Q: The target is a DUF2188 domain-containing protein from Baekduia soli, with this sequence: MAGAPGRRYRRTMTGHPSVLHVSPGHDGAWVVADDEDRDTQLSRHADASEALRVATERLRRHGGGEVLVHDRYHHVHPHRCAGRV

The starting design is a 92-residue minibinder: SEEEERLEAAVIIAHIDLGIGEAAKEELYRRILRMVRRGVPVREAVRRVRRLLERLMAESPSTPPPSYRRERKEEFLRSLERELERIARARA

Here is the predicted structure of the unmutated complex.
């Protein structure tokens, strides 16, 4: 079955994450993590823009998806990105 | 390019921090890219971006606290200046 219609994509057909989080860590770093495994840090970065760039690039290489950016007030801002051909 | 990806990511973070809308984010990014492509001197580019950003922020009906917005605006402009200087040196 193709993925169900909806706003949230959990994984691509190849098993790569299609939803990633970018969030501030307690030490001032910014963390990229898989929506399905928030405790596992895929990468860490000095600032939010670098974390977002890396998260976006990961999704673009694997068919696109969505990055959920957590701001310092803990609000969540979705950012969709298309896959690269 | 990696330069464009870094600029785009910076603009996205700024639009989140400053509470400006999607259309404003797109306009900001397009204007920055145009200035880079035209070789606008870094100091002039930052000055133009500041004016544009202040207008876009004033037009946003839902906003973070004003002191937070000011802090995030200045941090974005400093980060933009550093990135634009990096680009200018690489193209010299």
């Amino acid at each position: 079955m193709a993925g169900a219609p909806g706003r949230r994509y959990r994984r691509t057909m190849t098993g790569h994450p299609s939803v990633l989080h970018v969030s501030p860590g307690h030490d001032g770093a910014w963390v990229v993590a898989d929506d399905e495994d928030r405790d596992t840090q895929l990468s860490r970065h000095a600032d939010a823009s670098e974390a977002l760039r890396v998260a976006t690039e990961r999704l673009r290489r694997h068919g696109g998806g969505e990055v959920l950016v957590h701001d310092r007030y803990h609000h969540v801002h979705p950012h969709r990105c298309a896959g690269r051909v | 390019s990696e330069e464009e990806e870094r600029l785009e990511a910076a603009v996205i973070i700024a639009h989140i921090d400053l509470g400006i809308g999607e259309a404003a984010k797109e306009e900001l990014y397009r204007r920055i890219l145009r200035m880079v492509r035209r070789g606008v001197p870094v100091r002039e580019a930052v000055r133009r971006v500041r004016r544009l950003l202040e207008r876009l922020m004033a037009e946003s009906p839902s906003t973070p606290p004003p002191s937070y917005r000011r802090e995030r605006k200045e941090e974005f402009l400093r980060s933009l200046e550093r990135e634009l200087e990096r680009i200018a040196r690489a193209r010299a």

Where do they meet?

A: The binder's first helix lies against a helical stretch of the target carrying Ala48, Ser49, Leu52, Arg53 and Arg60, and reaches the target's strand residues Val69, His77 and His79. A binder loop and the fourth helix meet the target's loop at Arg72 and Tyr73. All structures and binding effects here come from prediction, not from laboratory measurement.

Q: What happens on changing the binder's leucine 56 to alanine and proline 64 to phenylalanine?

A: Neither Leu56, in the third helix, nor Pro64, in a loop, has steady contact with the target. The pair is computed to be favorable and becomes the baseline. Ala56 makes no lasting contact either, but Phe64 settles against the target's Asp71 and Tyr73. Its broad aromatic ring plausibly explains the gain, though the two changes are not separated.

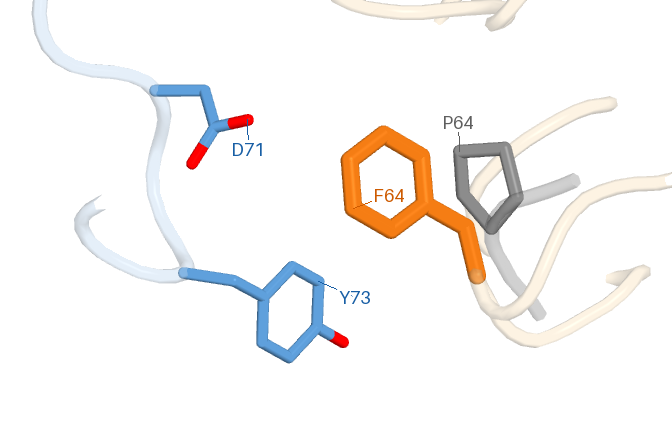
Proline 64 to phenylalanine beside the target's Asp71 and Tyr73, with the old side chain gray, the new one orange and target residues blue. Here and below, any dashes link polar atoms that lie close in one sampled model; a bond that most other predictions lack is treated as absent in the text.

Q: How about glutamate 2 to alanine with tyrosine 68 to phenylalanine?

A: Glu2, in the first helix, grazes the target's Arg53, while Tyr68, in the fourth, rests against the target's Arg72. The predicted effect is strongly negative, and the binder can no longer be placed reliably. Losing either the negative charge or the hydroxyl near an arginine could be responsible.

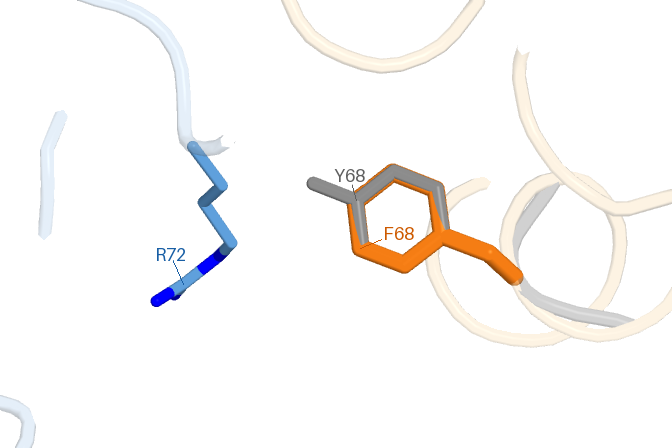
Tyrosine 68 to phenylalanine near the target's Arg72, overlaid on the baseline pose.

Q: And glutamate 2 to alanine with isoleucine 16 to leucine?

A: Glu2 only brushes the target's Arg53, whereas Ile16, further along the first helix, sits against the target's Val69 and His77. This design ranks far worse, with no dependable binding position. Leucine is just as hydrophobic but branches further from the backbone, so shape may matter, although Ala2 is an equally possible cause.

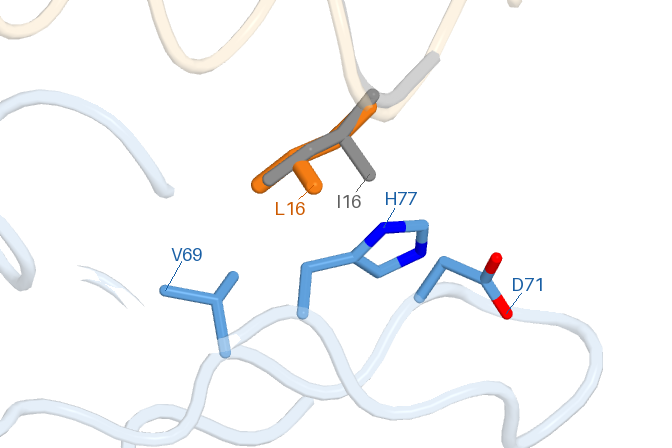
Isoleucine 16 to leucine near the target's Val69, Asp71 and His77, overlaid on the baseline pose.

Q: What about glutamate 5 to aspartate and isoleucine 13 to leucine?

A: Both are in the first helix. Glu5 forms a salt bridge with the target's Arg60, close to the like-charged Glu57, and Ile13 nestles against the target's Ala48, Ser49 and Leu52. The result is a large predicted loss and an uncertain pose. The shorter aspartate may not reach the arginine, or leucine may fit its patch poorly.

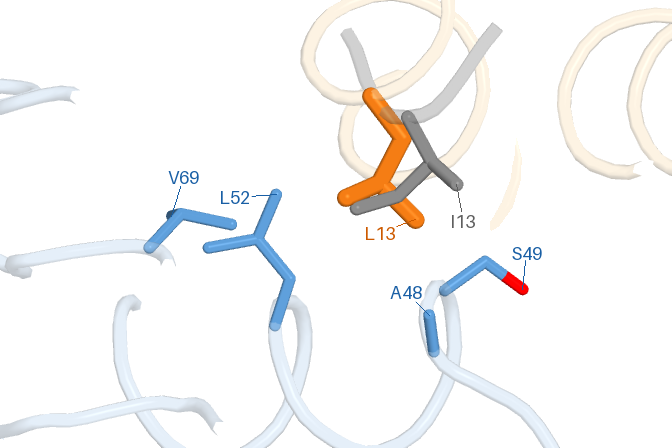
Isoleucine 13 to leucine beside the target's Ala48, Ser49, Leu52 and Val69.

Q: Suppose we change glutamate 5 to glutamine and isoleucine 16 to valine?

A: Glu5 pairs with the target's Arg60, and Ile16 covers the target's Val69 and His77. The combination is computed to be very unfavorable, leaving no trustworthy pose. Glutamine gives up the charge a salt bridge needs, and valine is a carbon smaller than isoleucine. Either could loosen the helix's hold.

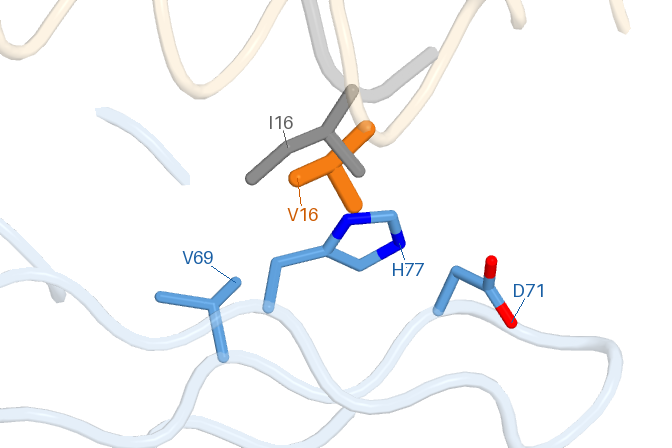
Isoleucine 16 to valine beside the target's Val69, Asp71 and His77.

Q: What if glutamate 2 to valine accompanies isoleucine 16 to valine?

A: This keeps Glu5 and replaces Glu2, with its slight touch on the target's Arg53, along with Ile16 over the target's Val69 and His77. It is predicted to be highly damaging, and the placement is again unresolved. Recurring losses cast suspicion on position 16, but each also involves removing a glutamate.

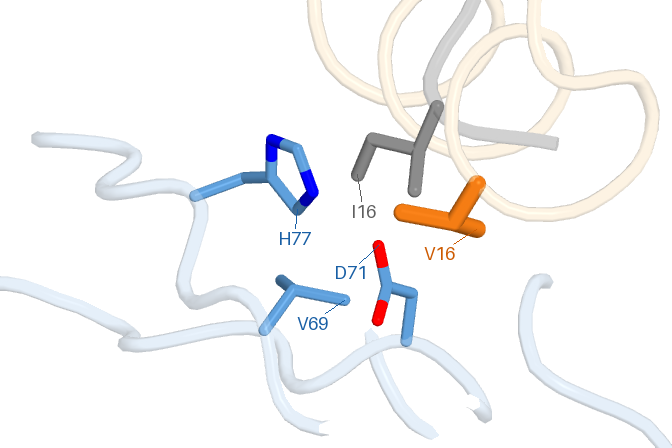
Isoleucine 16 to valine, with the target's Val69, Asp71 and His77.

Q: How do arginine 6 to lysine and isoleucine 13 to glutamate fare?

A: Arg6, in the first helix, leans on the target's Arg53 despite their shared charge, and Ile13 meets the target's Ala48, Ser49 and Leu52. The design ranks much worse and has no convincing pose. Burying a carboxylate against a largely nonpolar patch is the likelier problem, though lysine may contribute.

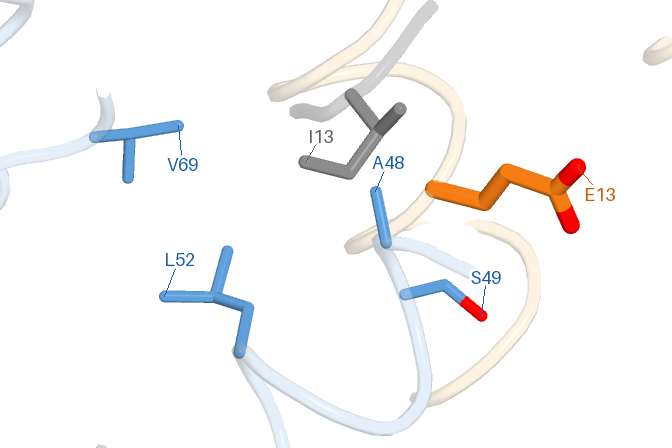
Isoleucine 13 to glutamate beside the target's Ala48, Ser49, Leu52 and Val69.

Q: What does alanine 9 to glutamate do alone?

A: Ala9, in the first helix, is tucked against the target's Ser49, Leu52 and Arg53. The predicted effect is negative. The binder adopts a different pose, where Glu9 touches the target's Leu52, Thr56 and His79, hydrogen-bonds to that histidine and forms a salt bridge with the target's Arg60. A long, charged side chain probably cannot occupy alanine's niche, and the new contacts apparently do not compensate.

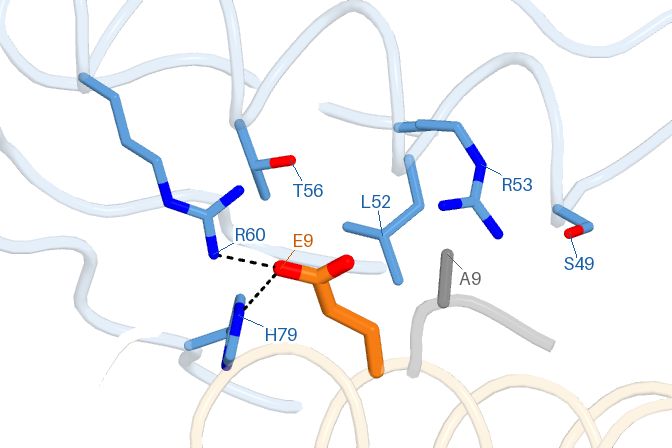
Alanine 9 to glutamate among the target's Ser49, Leu52, Arg53, Thr56, Arg60 and His79.

Q: And alanine 9 to leucine with isoleucine 16 to phenylalanine?

A: Ala9 faces the target's Ser49, Leu52 and Arg53, and Ile16 the target's Val69 and His77. A large predicted loss follows, with no reliable arrangement of the two chains. Both replacements are hydrophobic but bulkier, so crowding at either position might push the helix away.

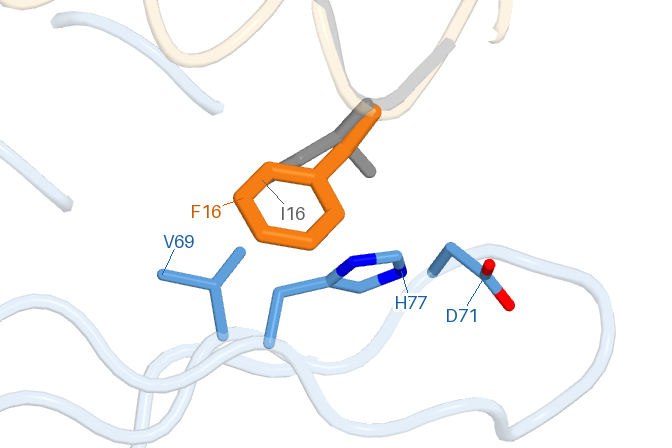
Isoleucine 16 to phenylalanine near the target's Val69, Asp71 and His77, overlaid on the baseline pose.

Q: What about glutamate 5 to arginine and arginine 72 to tryptophan?

A: Glu5 lies near the target's Glu57 and pairs with its Arg60. The binder's Arg72, in the fourth helix, is close to the target's own Arg72. Together the changes are computed to be strongly unfavorable, and the pose becomes doubtful. Although both remove a like-charge pairing, Arg5 would put positive charge beside the target's Arg60, and tryptophan adds considerable bulk.

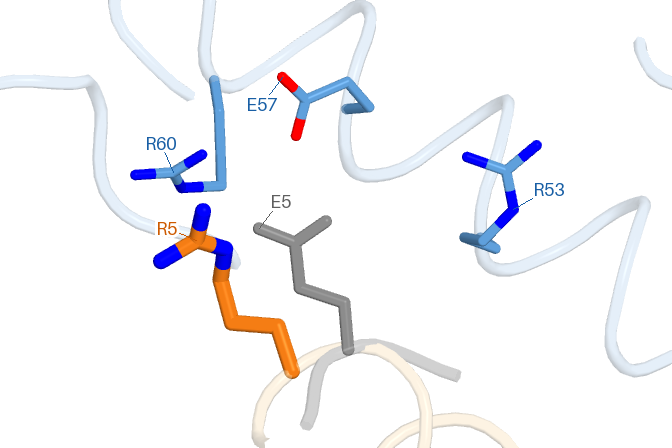
Glutamate 5 to arginine near the target's Arg53, Glu57 and Arg60.

Q: What comes of arginine 43 to glutamate?

A: Arg43, in the third helix, has no persistent target contact. The change is predicted to be tolerated, ranking about the same, so the baseline stands. Glu43 makes no steady contact either, which probably explains why reversing the charge matters so little.

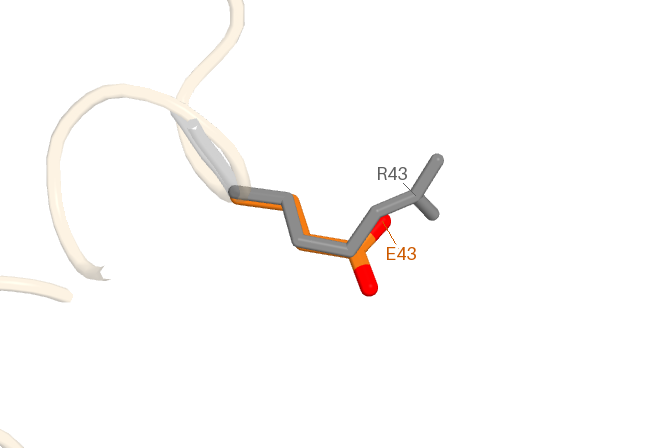
Arginine 43 to glutamate, with no target residue close enough to draw.

Q: How about alanine 10 to lysine and lysine 25 to tyrosine?

A: Ala10, in the first helix, skims the target's Ser49, and Lys25, in the second, has no steady contact. The pair is predicted to be advantageous and becomes the baseline. Lys10 lies more fully against that serine, while Tyr25 makes no lasting contact in this design. The binder's Glu8 also regains a salt bridge with the target's Arg60 that the starting design has. Lysine's longer chain may help seat the helix, but neither change can be credited alone.

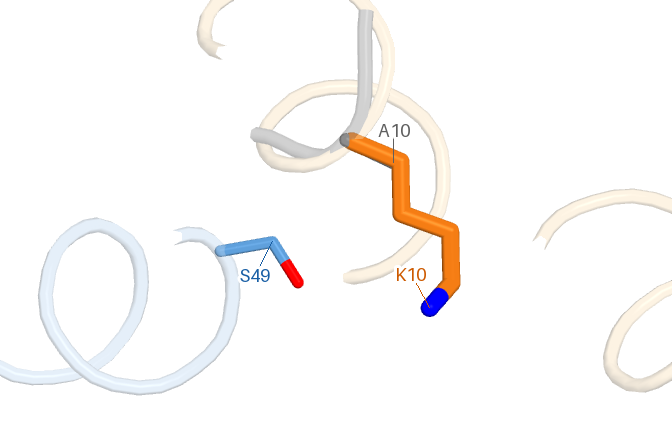
Alanine 10 to lysine beside the target's Ser49.

Q: And histidine 15 to tyrosine?

A: His15 is in the first helix, without steady target contact. The change brings a predicted gain and is carried into the baseline. Tyr15 does not engage the target either, but the binder's Glu22, in the second helix, now rests against the target's His79 and hydrogen-bonds to it. The benefit seems indirect, perhaps through how the binder's helices sit together.

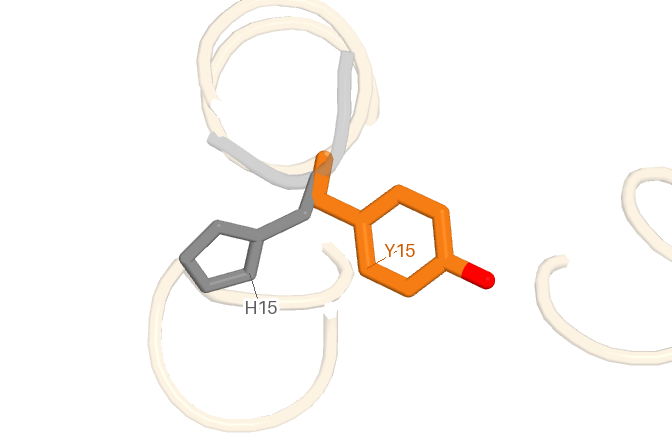
Histidine 15 to tyrosine, with no target residue near enough to show.

Q: What happens with isoleucine 16 to leucine and phenylalanine 64 to tyrosine?

A: Ile16 still contacts the target's Val69 and His77, and Phe64 lies against the target's Tyr73. This ranks far worse than the baseline, with no credible pose. The added hydroxyl may be hard to accommodate, or leucine may again be the wrong shape at position 16.

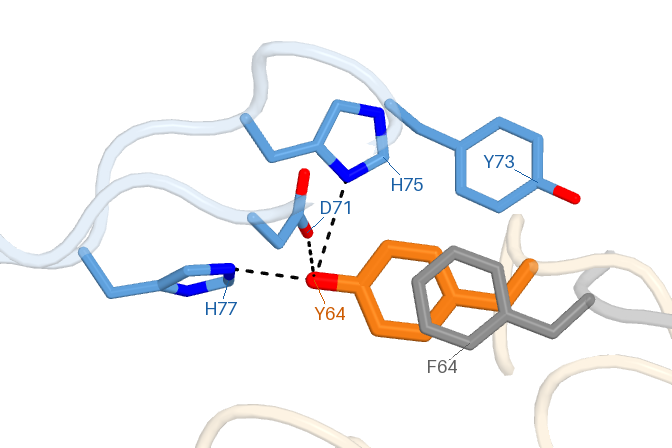
Phenylalanine 64 to tyrosine near the target's Asp71, Tyr73, His75 and His77.

Q: And isoleucine 16 to valine with phenylalanine 64 to valine?

A: The same contacts are involved: Ile16 with the target's Val69 and His77, and Phe64 with its Tyr73. The predicted effect is sharply negative, and the binder's position is uncertain. Shrinking both side chains probably leaves less nonpolar surface to bury, though their shares of the loss are unknown.

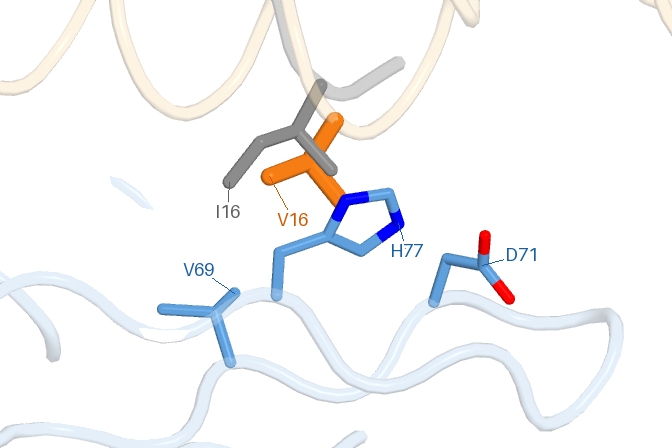
Isoleucine 16 to valine next to the target's Val69, Asp71 and His77.

Q: What about glutamate 5 to arginine with isoleucine 13 to leucine?

A: Glu5 now touches the target's Arg53 as well as pairing with its Arg60 near Glu57. Ile13 remains against the target's Ala48, Ser49 and Leu52. The design is predicted to be severely damaging, with no dependable pose. Repulsion from the target's arginines and a poor leucine fit are both plausible causes.

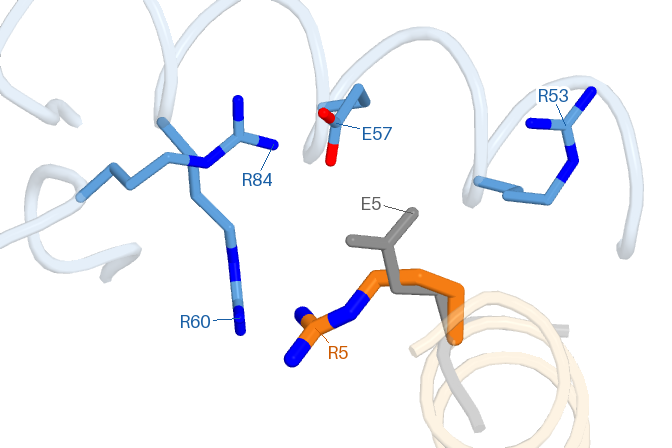
Glutamate 5 to arginine among the target's Arg53, Glu57, Arg60 and Arg84.

Q: What does alanine 9 to serine do?

A: Ala9 sits against the target's Ser49, Leu52 and Arg53. This change alone produces a large predicted loss. Ser9 keeps the same neighbors, but the binder's Glu22 loses its hold on the target's His79, and a salt bridge that the baseline has between the binder's Glu2 and the target's Arg53 disappears. Serine is more polar and less helix-friendly, so it may subtly unsettle the helix. With the glutamate result, this suggests the position prefers something small and nonpolar.

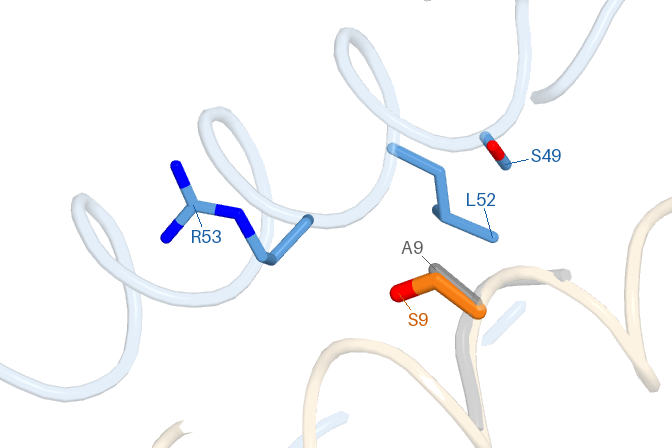
Alanine 9 to serine beside the target's Ser49, Leu52 and Arg53.

Q: Which design ranks best overall?

A: The one combining alanine 10 to lysine, histidine 15 to tyrosine, lysine 25 to tyrosine, leucine 56 to alanine and proline 64 to phenylalanine. It ranks far better than the start, with a confidently predicted interface in which Tyr25 also reaches the target's His79.

Its sequence is: SEEEERLEAKVIIAYIDLGIGEAAYEELYRRILRMVRRGVPVREAVRRVRRLLERAMAESPSTFPPSYRRERKEEFLRSLERELERIARARA

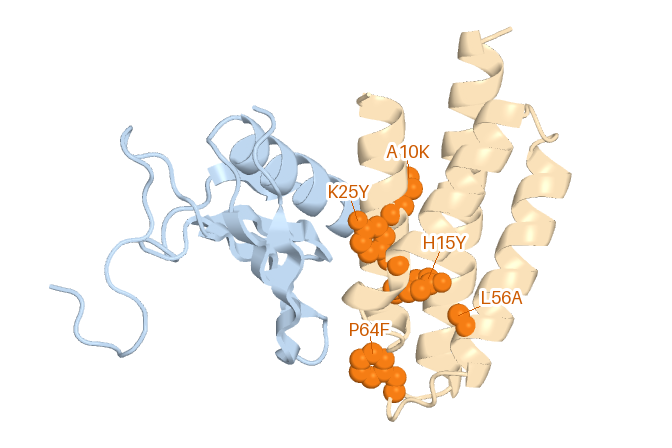
The final complex, with the target pale blue, the binder pale orange and side chains that differ from the start as orange spheres.

Q: What does this target want from a binder?

A: The predictions favor a helix with a closely fitted nonpolar face: Ala9 against the target's Ser49, Leu52 and Arg53, Ile12 against its Leu52 and His79, Ile13 against its Ala48, Ser49 and Leu52, and Ile16 against its Val69 and His77. Around that core, they favor glutamates at binder positions 2, 5 and 8 facing the target's Arg53 and Arg60, and Lys10 beside its Ser49. The binder's Glu22 and Tyr25 engage the target's His79, with Tyr15 apparently helping indirectly, while the aromatic Phe64 and Tyr68 meet the target's Tyr73.

The clearest thing to avoid is a polar or charged residue at binder position 9. The predictions also argue against replacing Ile13 or Ile16, even with similar side chains, or giving up Glu2 or Glu5, though that evidence comes entirely from paired changes.